# Redesigning a minibinder for a sigma-70 region 4 protein

The target was an RNA polymerase sigma-70 region 4 domain-containing protein from Eubacteriales, possibly just one domain of it.

Target sequence: MKNRTETLEFLRSYQTQLHEARLLSEQLRELEEVVTRITPYLNQGVQVVRGPNLHKLEQSVERLEALRGELAQKLDAVAQAQARVVVAIELLEDERTRQMMRARYLLGKTWVEIGQMLDMDERWLRRQHARALERICVEEAHPEA

Starting binder: MDVREERRSDRRELRGIVRILRRVAERIVRSAGGDAETARELVDSIDELMDSVDKTAEVLPAA

Every structure and outcome here came from a prediction model, and binding was never measured.

The 63-residue binder laid two helices against a largely helical surface. Its first helix set Leu14, Ile17, Ile20, Leu21, Val24 and Ile28 along a hydrophobic strip that included target Leu28, Val35, Leu64, Leu71 and Leu75. Binder Asp10 hydrogen-bonded to target Tyr14, while binder Glu13 and Arg23 formed salt bridges with target Arg22 and Glu32. The second helix contributed Leu49 and Val53. Each design below made one or two swaps in the binder, starting from the best design so far.

1. P61Y replaced a proline in the binder's tail that had no consistent target contact. The design scored far below the start, and the model could not place it reliably. The contacts did not explain the drop.

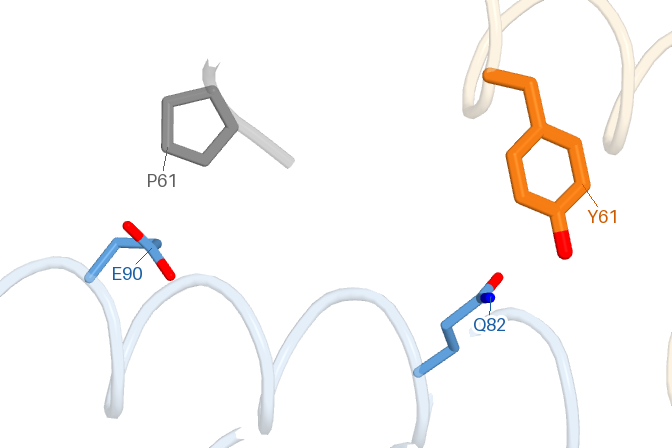
P61Y overlaid on the earlier pose near target Gln82 and Glu90, with the old side chain gray, the new one orange and target residues blue. The close-ups each come from a single predicted structure, whose polar contacts are dashed; a bond that most other predictions lack is treated as absent in the text.

2. I17V shortened a residue resting on target Ala21, Ser25 and Leu71, and S45Y enlarged one grazing target Arg68. This was a much poorer predicted binder, with no dependable placement. Valine may have left a gap, or tyrosine may have crowded the interface.

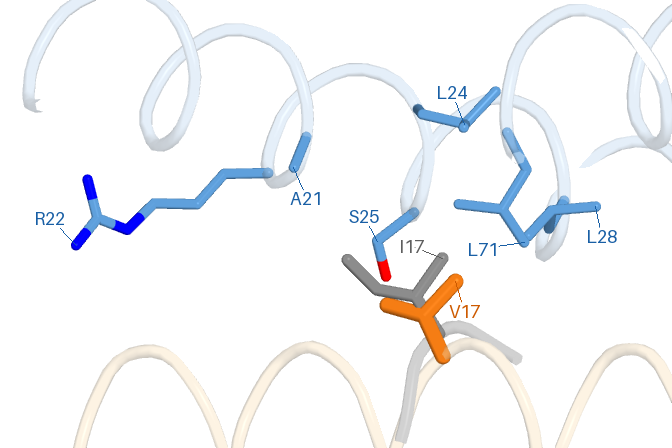
I17V overlaid on the earlier pose, among target Ala21, Ser25 and Leu71.

3. V18M changed a valine that brushed target Leu71 and Leu75, and V59I one with no regular partner. The pair was expected to hurt badly, and the binding geometry became uncertain. Methionine perhaps needed more room than was available.

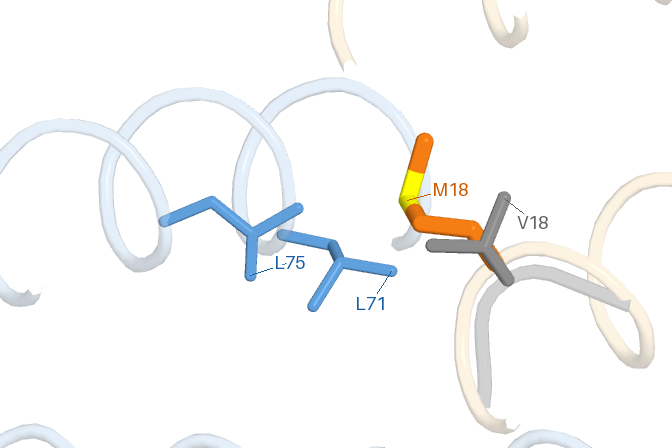
V18M beside target Leu71 and Leu75.

4. T56Q lengthened a second-helix residue that just reached target Ala79 and Gln82. It scored above the start and was kept. Gln56 settled against target Ala79, plausibly through its longer reach. Farther away, binder Arg27 gained hydrogen bonds to target Thr39, while binder Ala25 lost touch with target Leu64.

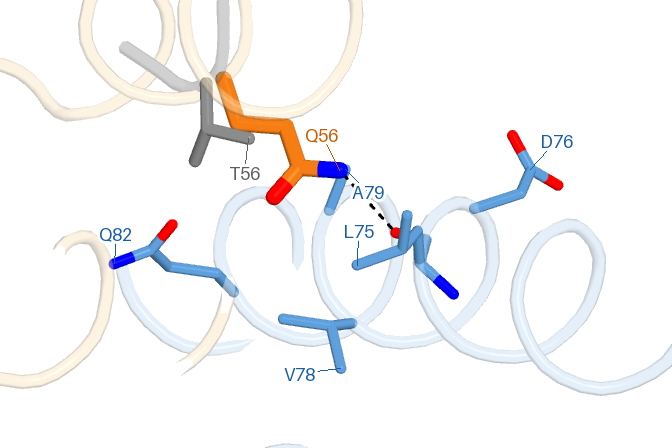
T56Q with target Ala79 and Gln82.

5. D10P removed the aspartate that met target Tyr14 and Leu18, and E13D shortened the partner of target Arg22. By the model, binding became far less likely, and no convincing complex emerged. Proline lacks the backbone hydrogen a helix needs and may have distorted this one, though disrupted polar contacts could also have mattered.

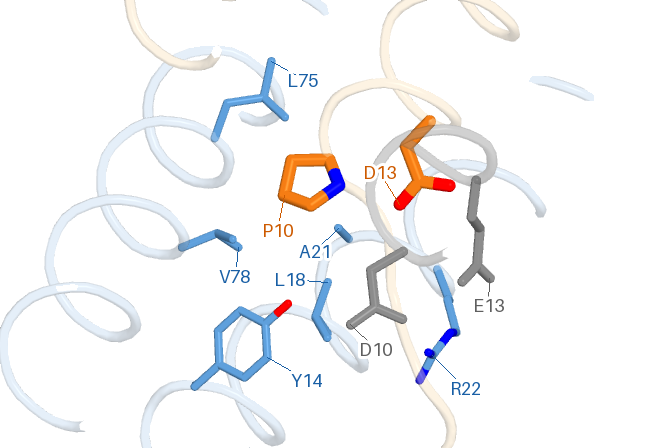
D10P and E13D overlaid on the earlier pose, facing target Tyr14, Leu18 and Arg22.

6. L14F and L49I altered two leucines that shared target Leu75, the first also touching target Leu18 and the second target Leu71 and Ala72. The result fell far below the best design so far, with its position unresolved. This patch may not have accommodated a bulky ring, or branching nearer the backbone.

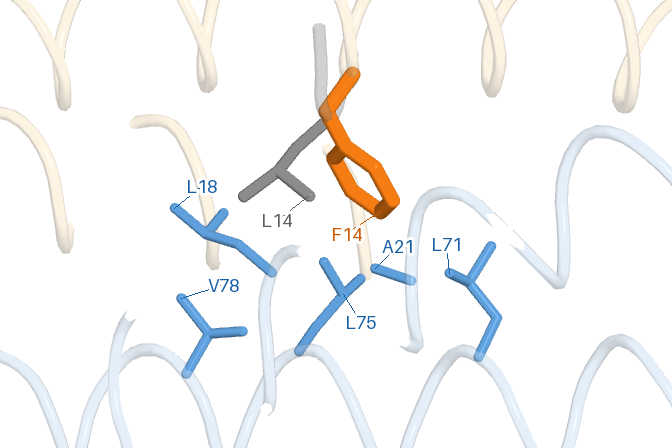
L14F overlaid on the earlier pose, near target Leu18, Leu71 and Leu75.

7. R30E reversed the charge of a residue skimming target Leu42. Predicted binding was about the same, and the swap was set aside. Glu30 met target Val46 while binder Arg27 lost target Thr36, apparently an even trade.

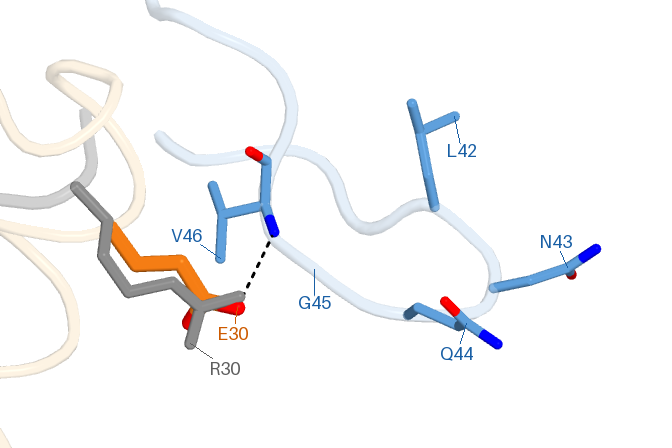
R30E alongside target Leu42, Asn43 and Val46.

8. E6Q neutralized a residue lying against target Leu107, and R7F replaced an arginine in faint contact with target Gln82. Together they made a better predicted binder, and both carried forward. Gln6 kept its contact, Phe7 nestled among target Tyr14, Gln82, Val86 and Leu106, and binder Arg11 gained a hydrogen bond to target Gln82. Added packing or the removal of charges could have helped, but neither swap was tested alone.

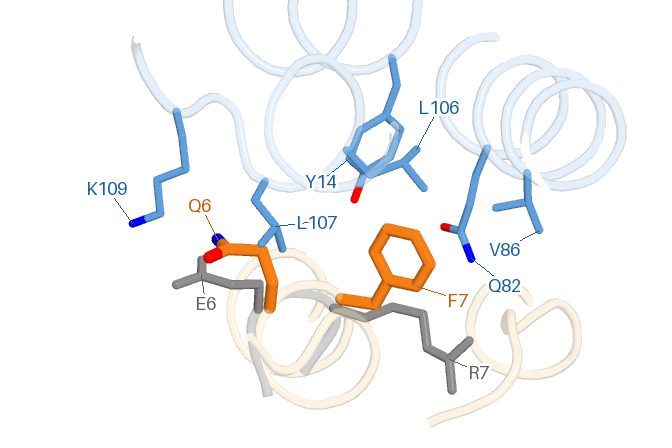
R7F and E6Q with target Tyr14, Gln82, Val86, Leu106 and Leu107.

9. S52R put a positive charge where serine had made no lasting contact. It scored about level with the best design so far and was dropped. Arg52 formed a salt bridge with target Asp76, perhaps offset by the loss of binder Arg11's bond to target Gln82.

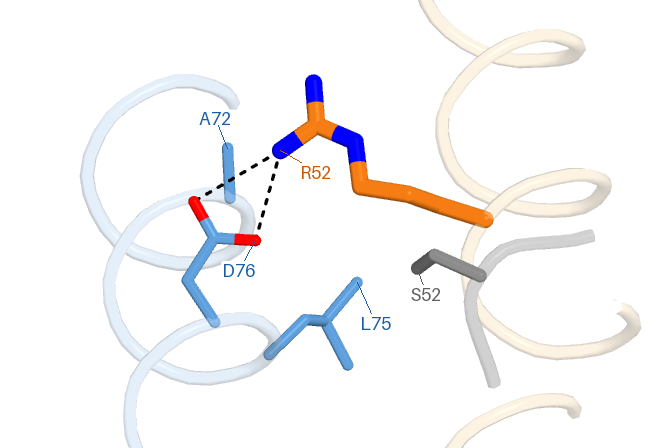
S52R near target Ala72, Leu75 and Asp76.

10. D2L changed a loop residue grazing target Leu107, and L21I reshaped one seated on target Leu28, Leu64 and Arg68. The prediction hardly moved, so neither stayed. Ile21 had the same partners and Leu2 only brushed the target, suggesting that little extra surface was buried.

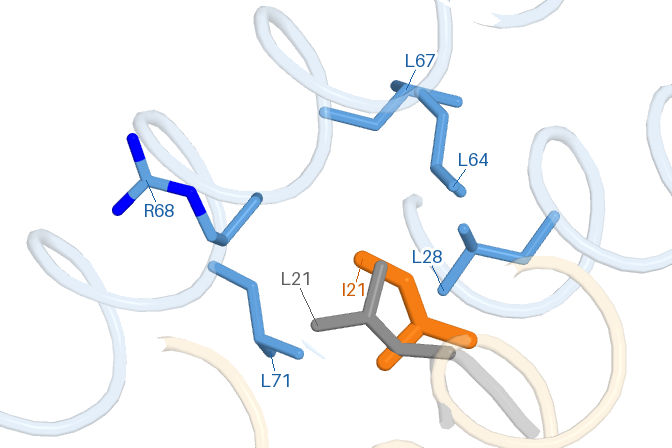
L21I among target Leu28, Leu64 and Arg68.

11. R30Y and S31A replaced residues leaning on target Leu42 and Thr39, respectively. The model found binding about equally likely, and the pair was not kept. Both contacts survived, and Ala31 also reached target Leu57, so this edge seemed tolerant of different side chains.

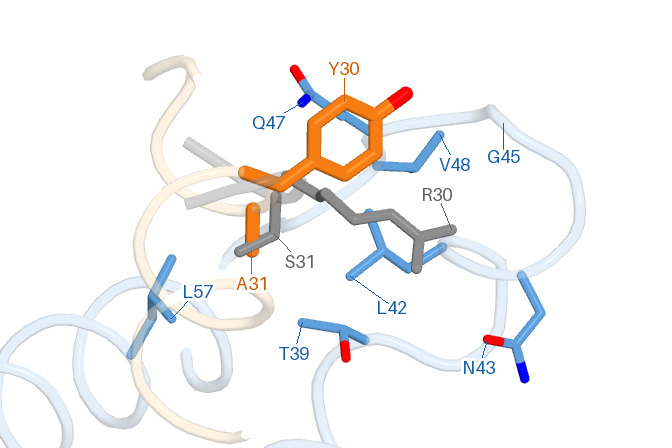
S31A and R30Y with target Thr39, Leu42 and Leu57.

12. F7S took the ring away from target Tyr14, Gln82, Val86 and Leu106, while R27L replaced an arginine touching target Val35, Thr36, Thr39 and Leu42. The pair was expected neither to help nor to hurt, and was left behind. Ser7 hydrogen-bonded to target Gln82, and Leu27 retained only target Val35. The contacts did not explain this tolerance, which cautioned against crediting Phe7 alone for design 8.

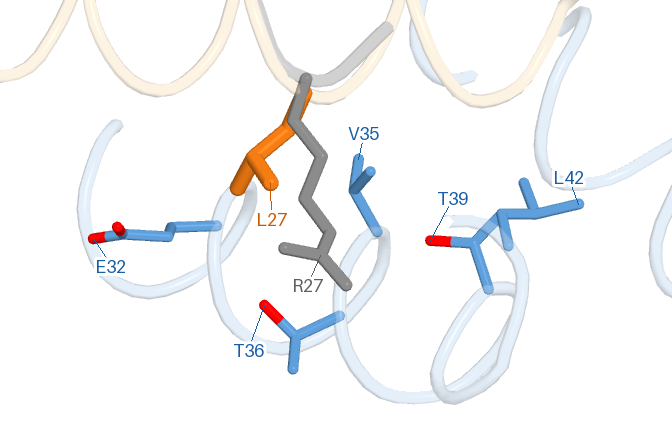
R27L beside target Val35, Thr36 and Thr39.

13. R23I replaced the arginine paired with target Glu32. It was a comparable predicted binder, and arginine stayed. Ile23 scarcely reached that glutamate, so the salt bridge probably contributed little, as is common when water competes for the charges.

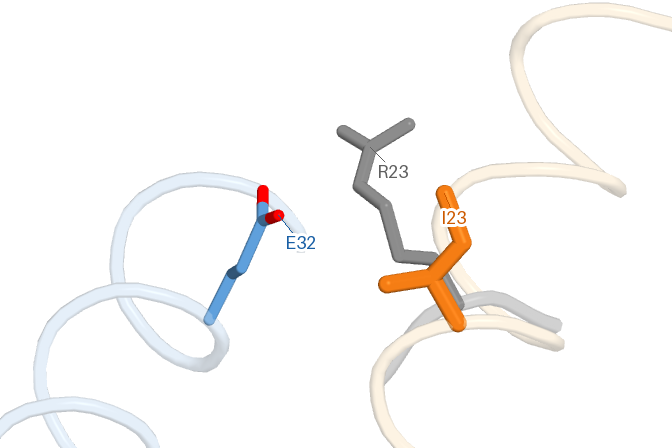
R23I opposite target Glu32.

14. L21M changed the leucine on target Leu28, Leu64 and Arg68, and T38A trimmed a residue without a steady partner. This design scored above the best so far and took its place. Met21 kept those contacts and added target Leu67 and Leu71, while Ala38 still made no consistent contact. Flexible methionine may have filled space that leucine and isoleucine could not, although alanine could also have steadied the second helix.

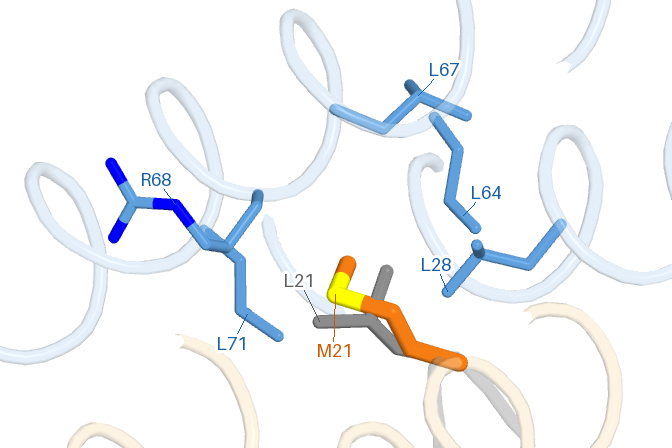
L21M surrounded by target Leu28, Leu64, Leu67, Arg68 and Leu71.

15. I28L altered a residue against target Val35, Leu57 and Val61, and A36H enlarged a loop residue with no regular contact. By the model, the result was more likely to bind, and both swaps were retained. Leu28 added target Ser60 and Leu64, while His36 hydrogen-bonded to target Glu58 and lay against target Val61. A closer hydrophobic fit, the new loop contact or both could account for the gain.

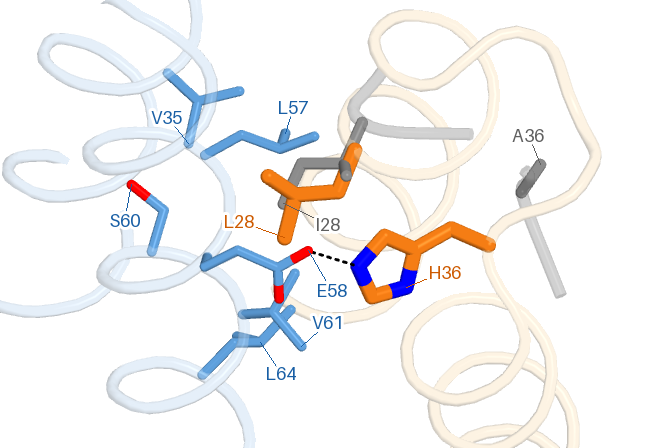
I28L and A36H with target Val35, Glu58, Ser60, Val61 and Leu64.

16. R30M replaced an arginine that by now touched target Leu42 and hydrogen-bonded to target Asn43. Predicted binding held steady, and the swap was not adopted. Met30 kept the packing without the bond, which suggested that the bond was dispensable.

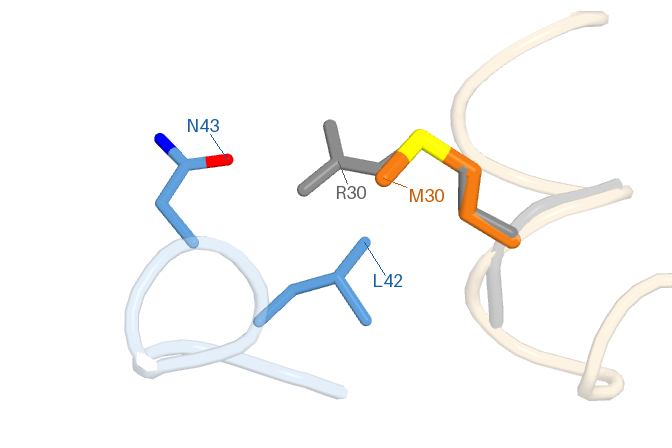
R30M next to target Leu42 and Asn43.

17. A38Q extended a residue now just within reach of target Val61 and Glu65. The two versions scored alike, so alanine remained. Gln38 rested on that valine and hydrogen-bonded to the glutamate, possibly gaining only enough to pay for immobilizing a flexible side chain.

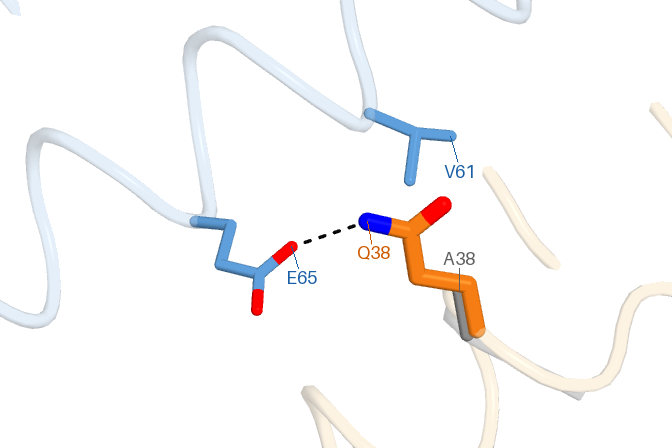
A38Q with target Val61 and Glu65.

18. R30E changed the partner of target Leu42 and Asn43, and S31A a serine hydrogen-bonded to target Thr39 and, backbone to backbone, target Val49. Little change in binding was expected, and neither was kept. Glu30 made only glancing contacts, Ala31 met target Ile38, and binder Arg27 turned toward target Glu32, forming a salt bridge that may have compensated.

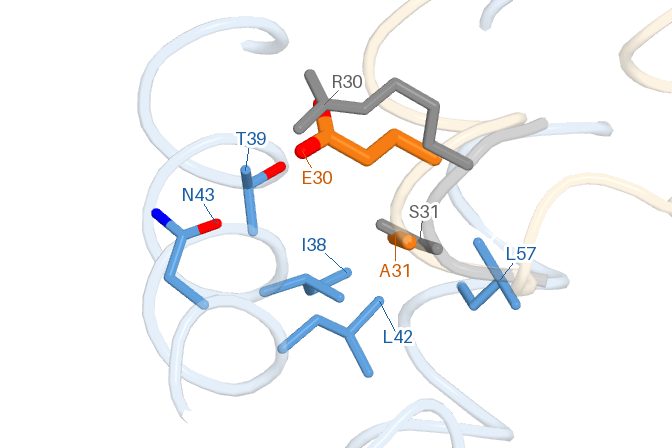
S31A and R30E near target Ile38, Thr39, Leu42 and Asn43.

19. R27K exchanged the arginine that lay across target Val35, Thr36 and Leu42 and bonded to the backbone of target Thr39. The design was no better or poorer as a predicted binder, so arginine stayed. Lys27 formed a salt bridge with target Glu32 and a hydrogen bond with target Thr36, seemingly an equivalent arrangement.

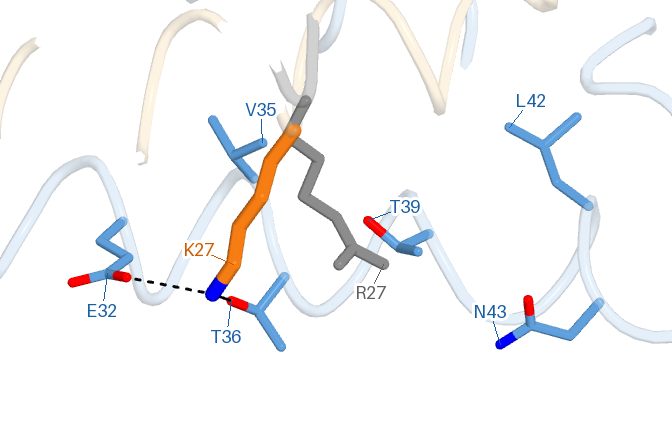
R27K with target Glu32, Val35, Thr36 and Thr39.

The overall best was design 15, a far better predicted binder than the start, with a confidently modelled interface. It carried E6Q, R7F, L21M, I28L, A36H, T38A and T56Q.

Final sequence: MDVREQFRSDRRELRGIVRIMRRVAERLVRSAGGDHEAARELVDSIDELMDSVDKQAEVLPAA

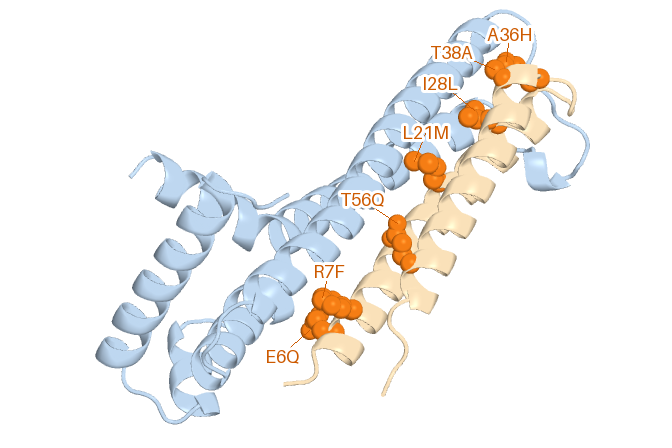
The whole final complex, with the target pale blue, the binder pale orange and side chains that differ from the start as orange spheres.

The predictions favored aliphatic side chains along the target's hydrophobic strip: binder Leu14, Ile17, Ile20, Met21, Val24 and Leu28, backed by Leu42, Leu49 and Val53. Around that core they favored Gln56 reaching target Ala79, and three pairs whose members' contributions were not separated: Gln6 with Phe7, Met21 with Ala38, and Leu28 with a hydrogen-bonding His36. Binder positions 23, 27, 30, 31 and 52 tolerated change, and extra polar bonds from 38 or 52 brought no predicted gain.

The changes to avoid, by the model, were tyrosine at binder position 61 and the pairs I17V with S45Y, V18M with V59I, L14F with L49I, and D10P with E13D. Those pairs argued for preserving the close fit around target Leu71 and Leu75, and for an unbroken first helix presenting acidic side chains to target Tyr14 and Arg22.